The target is a DNA-binding HxlR family transcriptional regulator from Actinomadura.

Target sequence: MARALDVVGERWALLVVRELLLVPQRFSELRHALPNASSNLLADRLRELEHHGVIRRRKLASAGPHVYELTEWGRKLEPIVLALSEWGIDAPSPPEPTSLSATSVLIFLRIGLRPDPAAAPIVCRLDLDGSVWTVRASSGEVQVRSGEPATADISLRTDPRTLGGLLDDPASLDSALAEGSVALVGDPLTLKQLLYGAADPQRS

Starting nanobody, numbered sequentially along the chain: QVQLVESGGGLVQAGGSLRLSCAASGFGGGPNAMAWYRQAPGKEREWVAAIYPSYDETKYADSVKGRFTISRDNAKNTVYLQMNSLKPEDTAVYYCYVQSLLPYWGQGTQVTVSA

All structures and outcomes here are computed predictions, and none has been measured experimentally.

## Trial 1: Y55S

The binder's Y55, in CDR2, packs against target D90 and hydrogen-bonds to its backbone. Would Y55S count as affinity maturation?

Result: Yes, predicted affinity rises, and Y55S enters the baseline. Serine loses the hydrogen bond but still touches D90, while binder A50 and Y97 gain contact with target P95. A smaller side chain may let the binder settle closer.

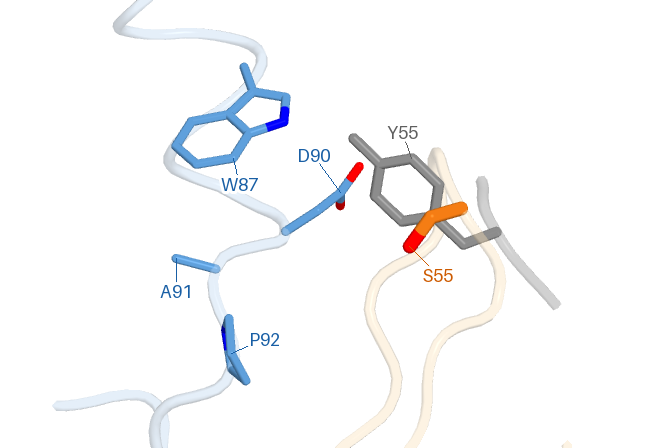
Y55S near target D90 and P92, with the old side chain gray, the new one orange and target residues blue. Throughout, dashed lines are the polar contacts of just the one model drawn; the discussion ignores those that don't recur across predictions.

## Trial 2: L101K

In CDR3, binder L101 rests on target F108, G164, L167 and D168, and its backbone hydrogen-bonds to D168. Is L101K likely to make the binder stickier?

Result: No, it is predicted to be far less sticky. No reliable binding arrangement emerges, probably because a charge is costly in this largely hydrophobic patch.

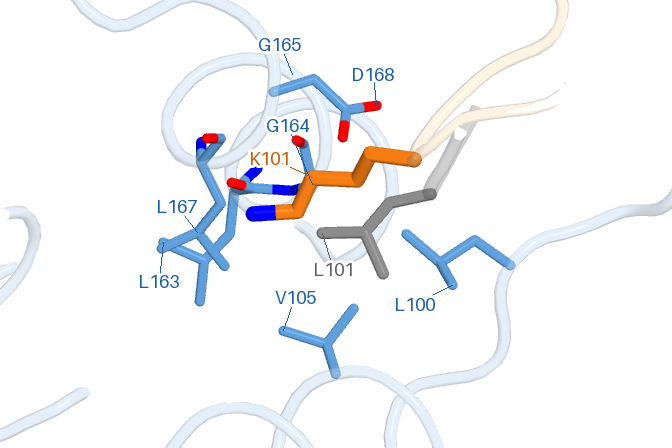
L101K overlaid on the earlier pose, near target G164, L167 and D168.

## Trial 3: Y104F

The binder's Y104, also in CDR3, packs against target D168 and hydrogen-bonds to it. Does the binder attach better after Y104F?

Result: No, modelled attachment is far poorer, and the binder's placement is uncertain. Phenylalanine lacks only the hydroxyl, which suggests that the hydrogen bond matters.

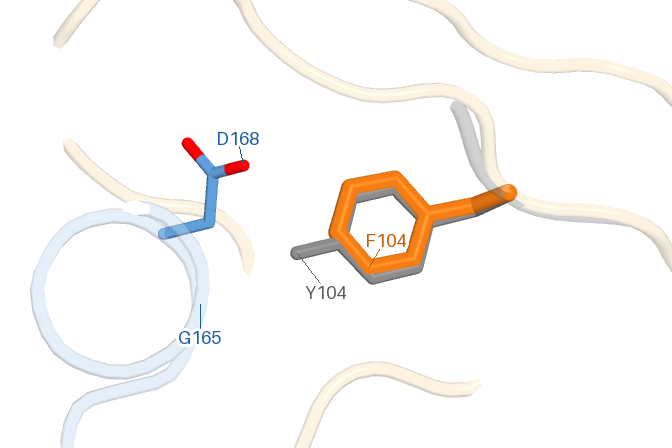
Y104F overlaid on the earlier pose, beside target G165 and D168.

## Trial 4: N32D and Y97V

Binder N32, in CDR1, touches target I89, and binder Y97, in CDR3, lies against target P95. Are N32D and Y97V worth making together?

Result: Probably not; binding is predicted to fall steeply. The model finds no convincing fit. A charge beside I89 or the loss of a ring beside P95 could be responsible.

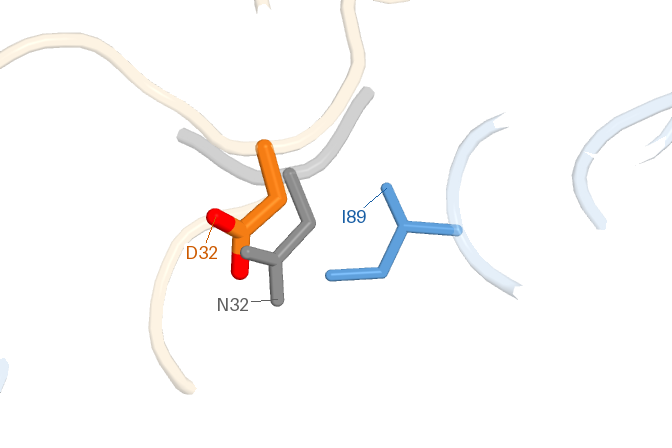
N32D overlaid on the earlier pose, beside target I89.

## Trial 5: Y52L and L102V

Binder Y52, in CDR2, touches target D90 and S93, hydrogen-bonding to the S93 backbone. Binder L102, in CDR3, contacts target L100, R161 and G164, and its backbone bonds to D168. What news do Y52L and L102V bring for binding?

Result: Bad news: predicted binding suffers greatly, and no dependable pose remains. Leucine cannot make tyrosine's side-chain hydrogen bond, and valine shortens the reach at 102, but this trial cannot separate the effects.

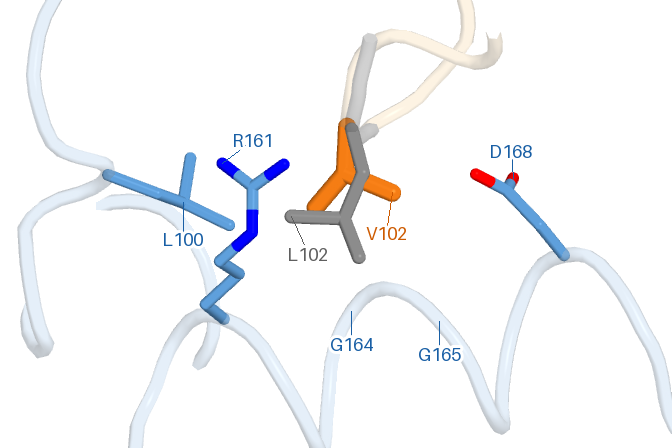
L102V beside target L100, R161, G164 and D168.

## Trial 6: E57A and L102V

The binder's E57, in CDR2, only grazes target D90 and P92, while its L102 holds the contacts just described. Hypothetically, would E57A with L102V leave the binder worse at gripping the target, or better?

Result: Much worse, by prediction, with the binder's position unresolved. Suspicion falls on L102V, shared with trial 5, though neither trial isolates it.

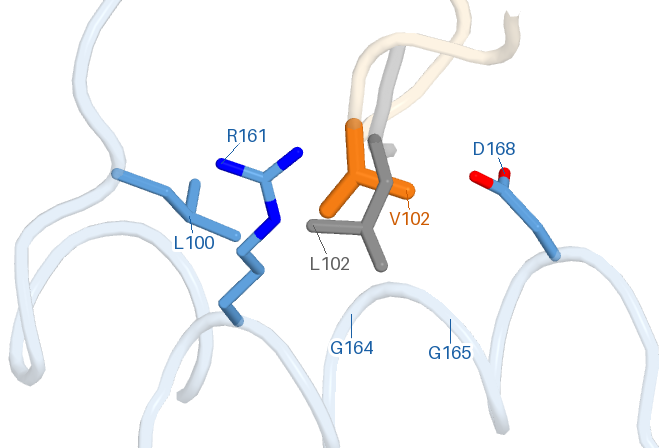
L102V with target L100, R161, G165 and D168.

## Trial 7: Y97R

The binder's Y97 packs against target P95. Would Y97R mature affinity?

Result: No, predicted affinity erodes sharply, and no trustworthy complex forms. Aromatic rings pack well against proline, and a flexible, charged arginine may be a poor substitute.

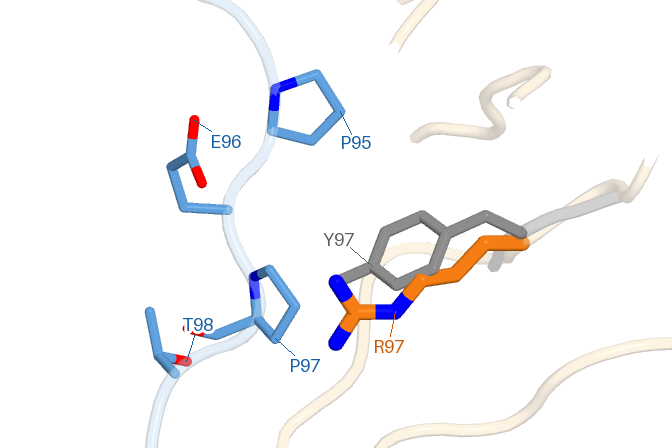
Y97R overlaid on the earlier pose, near target P95, E96 and P97.

## Trial 8: Y104D

Binder Y104 provides packing and a hydrogen bond to target D168. Is Y104D likely to make the binder stickier?

Result: No, it is expected to be far less sticky, with no settled pose. Aspartate removes the ring and probably repels D168. Together with Y104F, this suggests a need for both ring and hydroxyl.

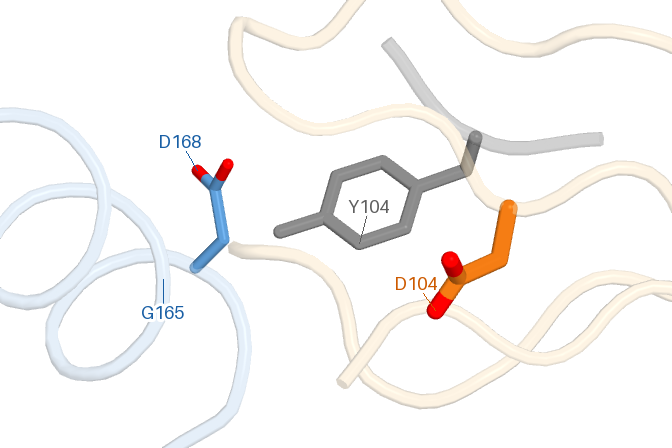
Y104D overlaid on the earlier pose, beside target G165 and D168.

## Trial 9: S55D

The binder's S55 sits against target D90. Does the binder attach better after S55D?

Result: No, predicted attachment is far weaker. The model cannot place the binder reliably, plausibly because the two aspartates repel.

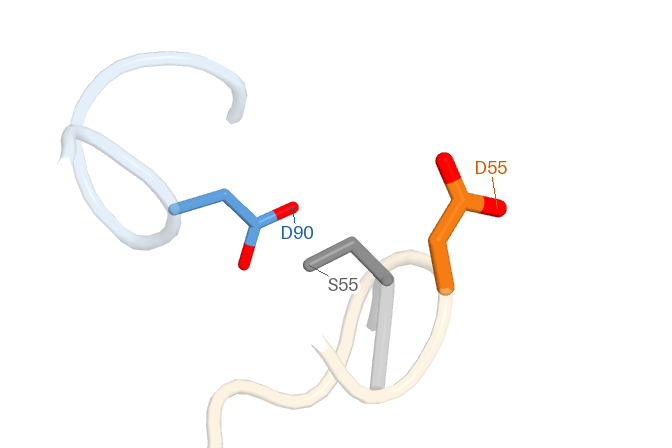
S55D overlaid on the earlier pose, beside target D90.

## Trial 10: S55G

Binder S55 again starts in contact with target D90. Is S55G worth making?

Result: Probably not; a large drop in binding is predicted, with no clear docking position. Glycine removes the side chain and may loosen the loop, so smallness alone seems insufficient.

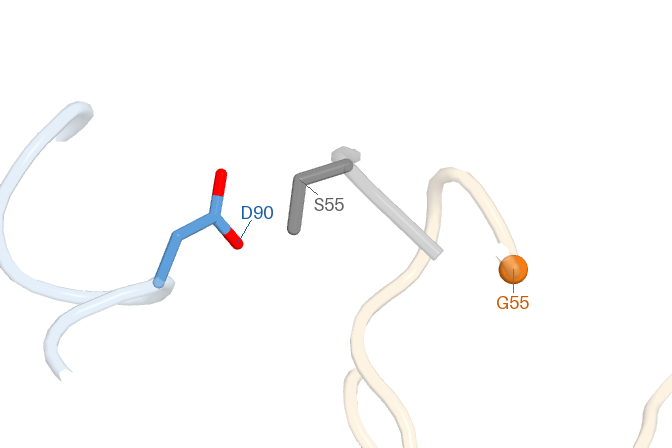
S55G overlaid on the earlier pose, beside target D90.

## Trial 11: G30P and E57M

Binder G30, in CDR1, has no stable target contact, and binder E57 brushes target D90 and P92. What news do G30P and E57M bring?

Result: Good news: predicted binding rises, and both join the baseline. P30 still has no lasting contact, and M57 only skims D90. Elsewhere, binder S55 gains a hydrogen bond to D90, and binder A33 and Y97 reach target P95 and P97, respectively. Proline may stiffen CDR1, and methionine removes a negative charge near D90, but neither can be credited alone.

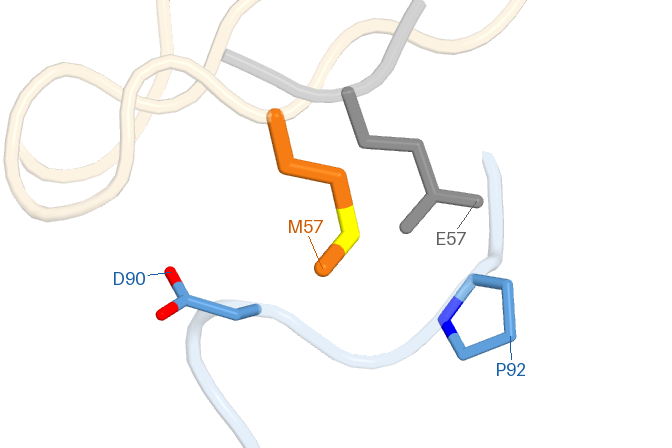
E57M near target D90 and P92.

## Trial 12: L101A

The binder's L101 packs against target F108, G164, L167 and D168. With L101A, would the binder be worse at holding the target, or better?

Result: Worse, the model predicts. Alanine keeps the backbone hydrogen bond and most neighbours but stops packing on D168. Binder V2 loses its packing on target D169, as do binder A33 and W47 on target P95. Alanine probably underfills the patch.

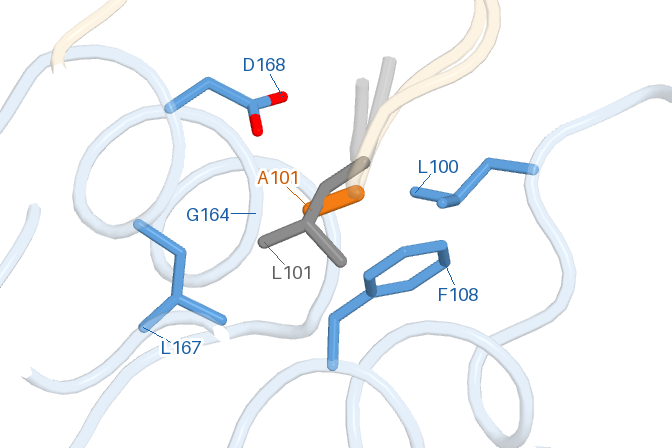
L101A among target F108, G164, L167 and D168.

## Trial 13: Y52N

Binder Y52 now touches target I89 and D90 and hydrogen-bonds to the target's S93 backbone. Would Y52N mature affinity?

Result: Yes, predicted affinity improves, and Y52N is carried forward. Asparagine hydrogen-bonds to both the side chain and backbone of D90 and packs against target D90, A91 and P92. The binder shifts, bringing its P30 onto target F108, L167 and D168 while giving up some contacts with target P94 and P95. A compact amide seems to suit this polar spot.

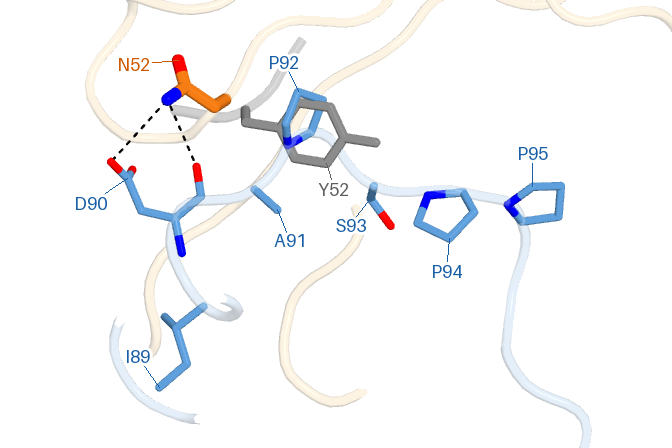
Y52N beside target D90, A91, P92 and S93.

## Trial 14: L102V

Binder L102 lies against target R161, G164 and G165, with a backbone hydrogen bond to D168. Is L102V alone likely to make the binder stickier?

Result: No, it is predicted to be far less sticky. Valine keeps the hydrogen bond but loses G165. Binder P30 leaves target F108, L167 and D168, although binder Y37 and W47 regain target P95. Leucine's reach probably helps seat the binder, and its loss could also explain trials 5 and 6.

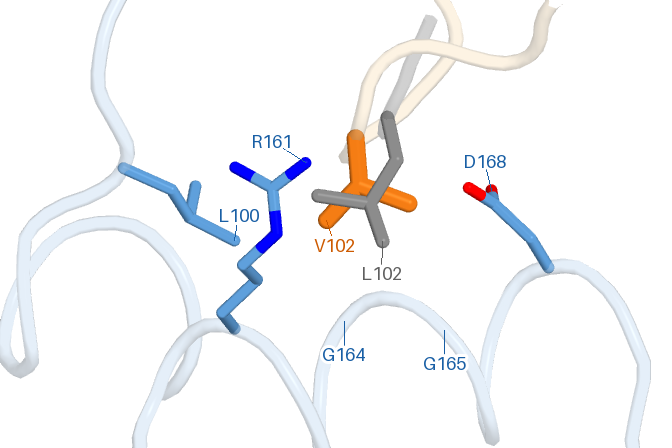
L102V beside target R161, G164, G165 and D168.

## Trial 15: L101S and P103I

Binder L101 covers the patch around target F108 and L167, while binder P103 scarcely meets target R161. Does the binder attach better after L101S and P103I?

Result: No, it is predicted to attach less well. Serine adds a hydrogen bond to target D168, and isoleucine reaches target S99 and L100. However, the pose moves, separating binder V2 from target D169 and binder P30 from target F108. Lost hydrophobic bulk would fit L101A's outcome, though P103I may contribute.

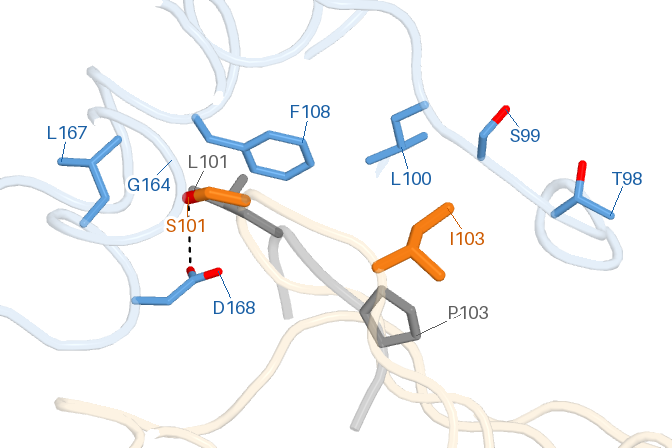
L101S and P103I near target S99, L100, F108 and D168.

## Trial 16: G29P and Y97F

Binder G29, in CDR1, lightly touches target L167, A198, A199, D200 and R203, and binder Y97 now only grazes target S93, P94 and P95. Are G29P and Y97F worth making?

Result: Probably, yes. A gain in binding is predicted, and both are kept. P29 packs against target Y196 and A199, and F97 against target S93. Binder Y37 gains hydrogen bonds to the target backbone at P94 and P95, while binder L102 trades target G165 for L100. Added packing and a stiffer CDR1 may help, but each replacement's share is unknown.

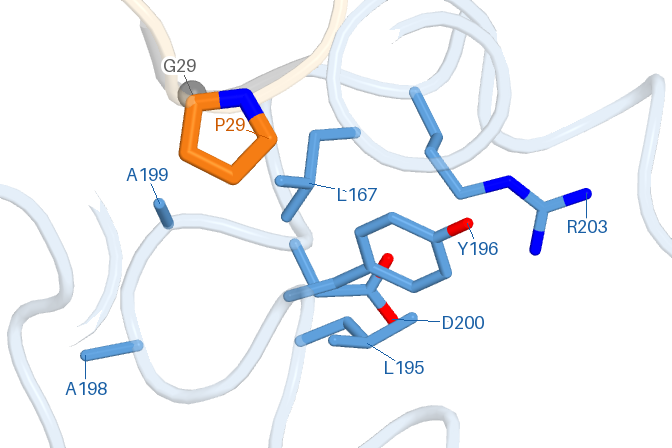
G29P near target L167, Y196 and A199.

## What the predictions favor

The best design comes from trial 16 and carries G29P, G30P, Y52N, Y55S, E57M and Y97F. Its interface is confidently modelled, and its predicted binding is far better than the starting nanobody's.

Final sequence: QVQLVESGGGLVQAGGSLRLSCAASGFGPPPNAMAWYRQAPGKEREWVAAINPSSDMTKYADSVKGRFTISRDNAKNTVYLQMNSLKPEDTAVYYCFVQSLLPYWGQGTQVTVSA

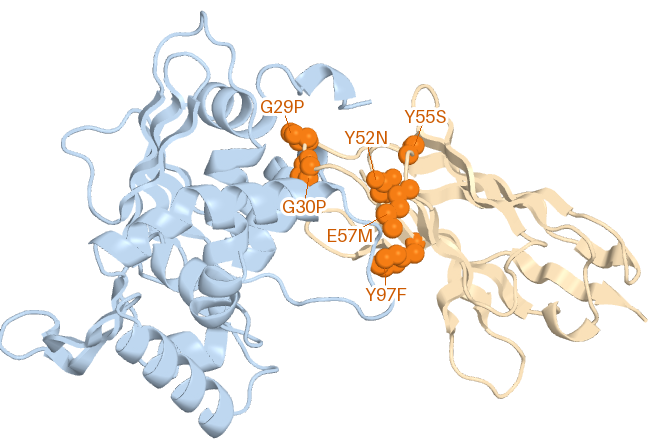
The final complex, with the target pale blue, the binder pale orange and changed side chains as orange spheres.

Target D168, in a helix, is the main polar anchor, hydrogen-bonding to binder S100 and Y104 and to the binder backbone at G28, L101 and L102. The predictions favor tyrosine at 104, and leucines at 101 and 102 to cover the surface around target F108, G164 and L167. Prolines at binder 29 and 30 extend that packing toward target Y196, although each arrived with another replacement.

At the second anchor, target D90, the predictions favor small, neutral, polar side chains: asparagine at binder 52 and serine at 54 and 55. Along the adjoining target loop, they lean toward an aromatic ring at binder 97.

They disfavor shortening either leucine, removing the hydroxyl at 104, glycine at 55, positive charge at 97 or 101, and new negative charge facing target D90 or D168.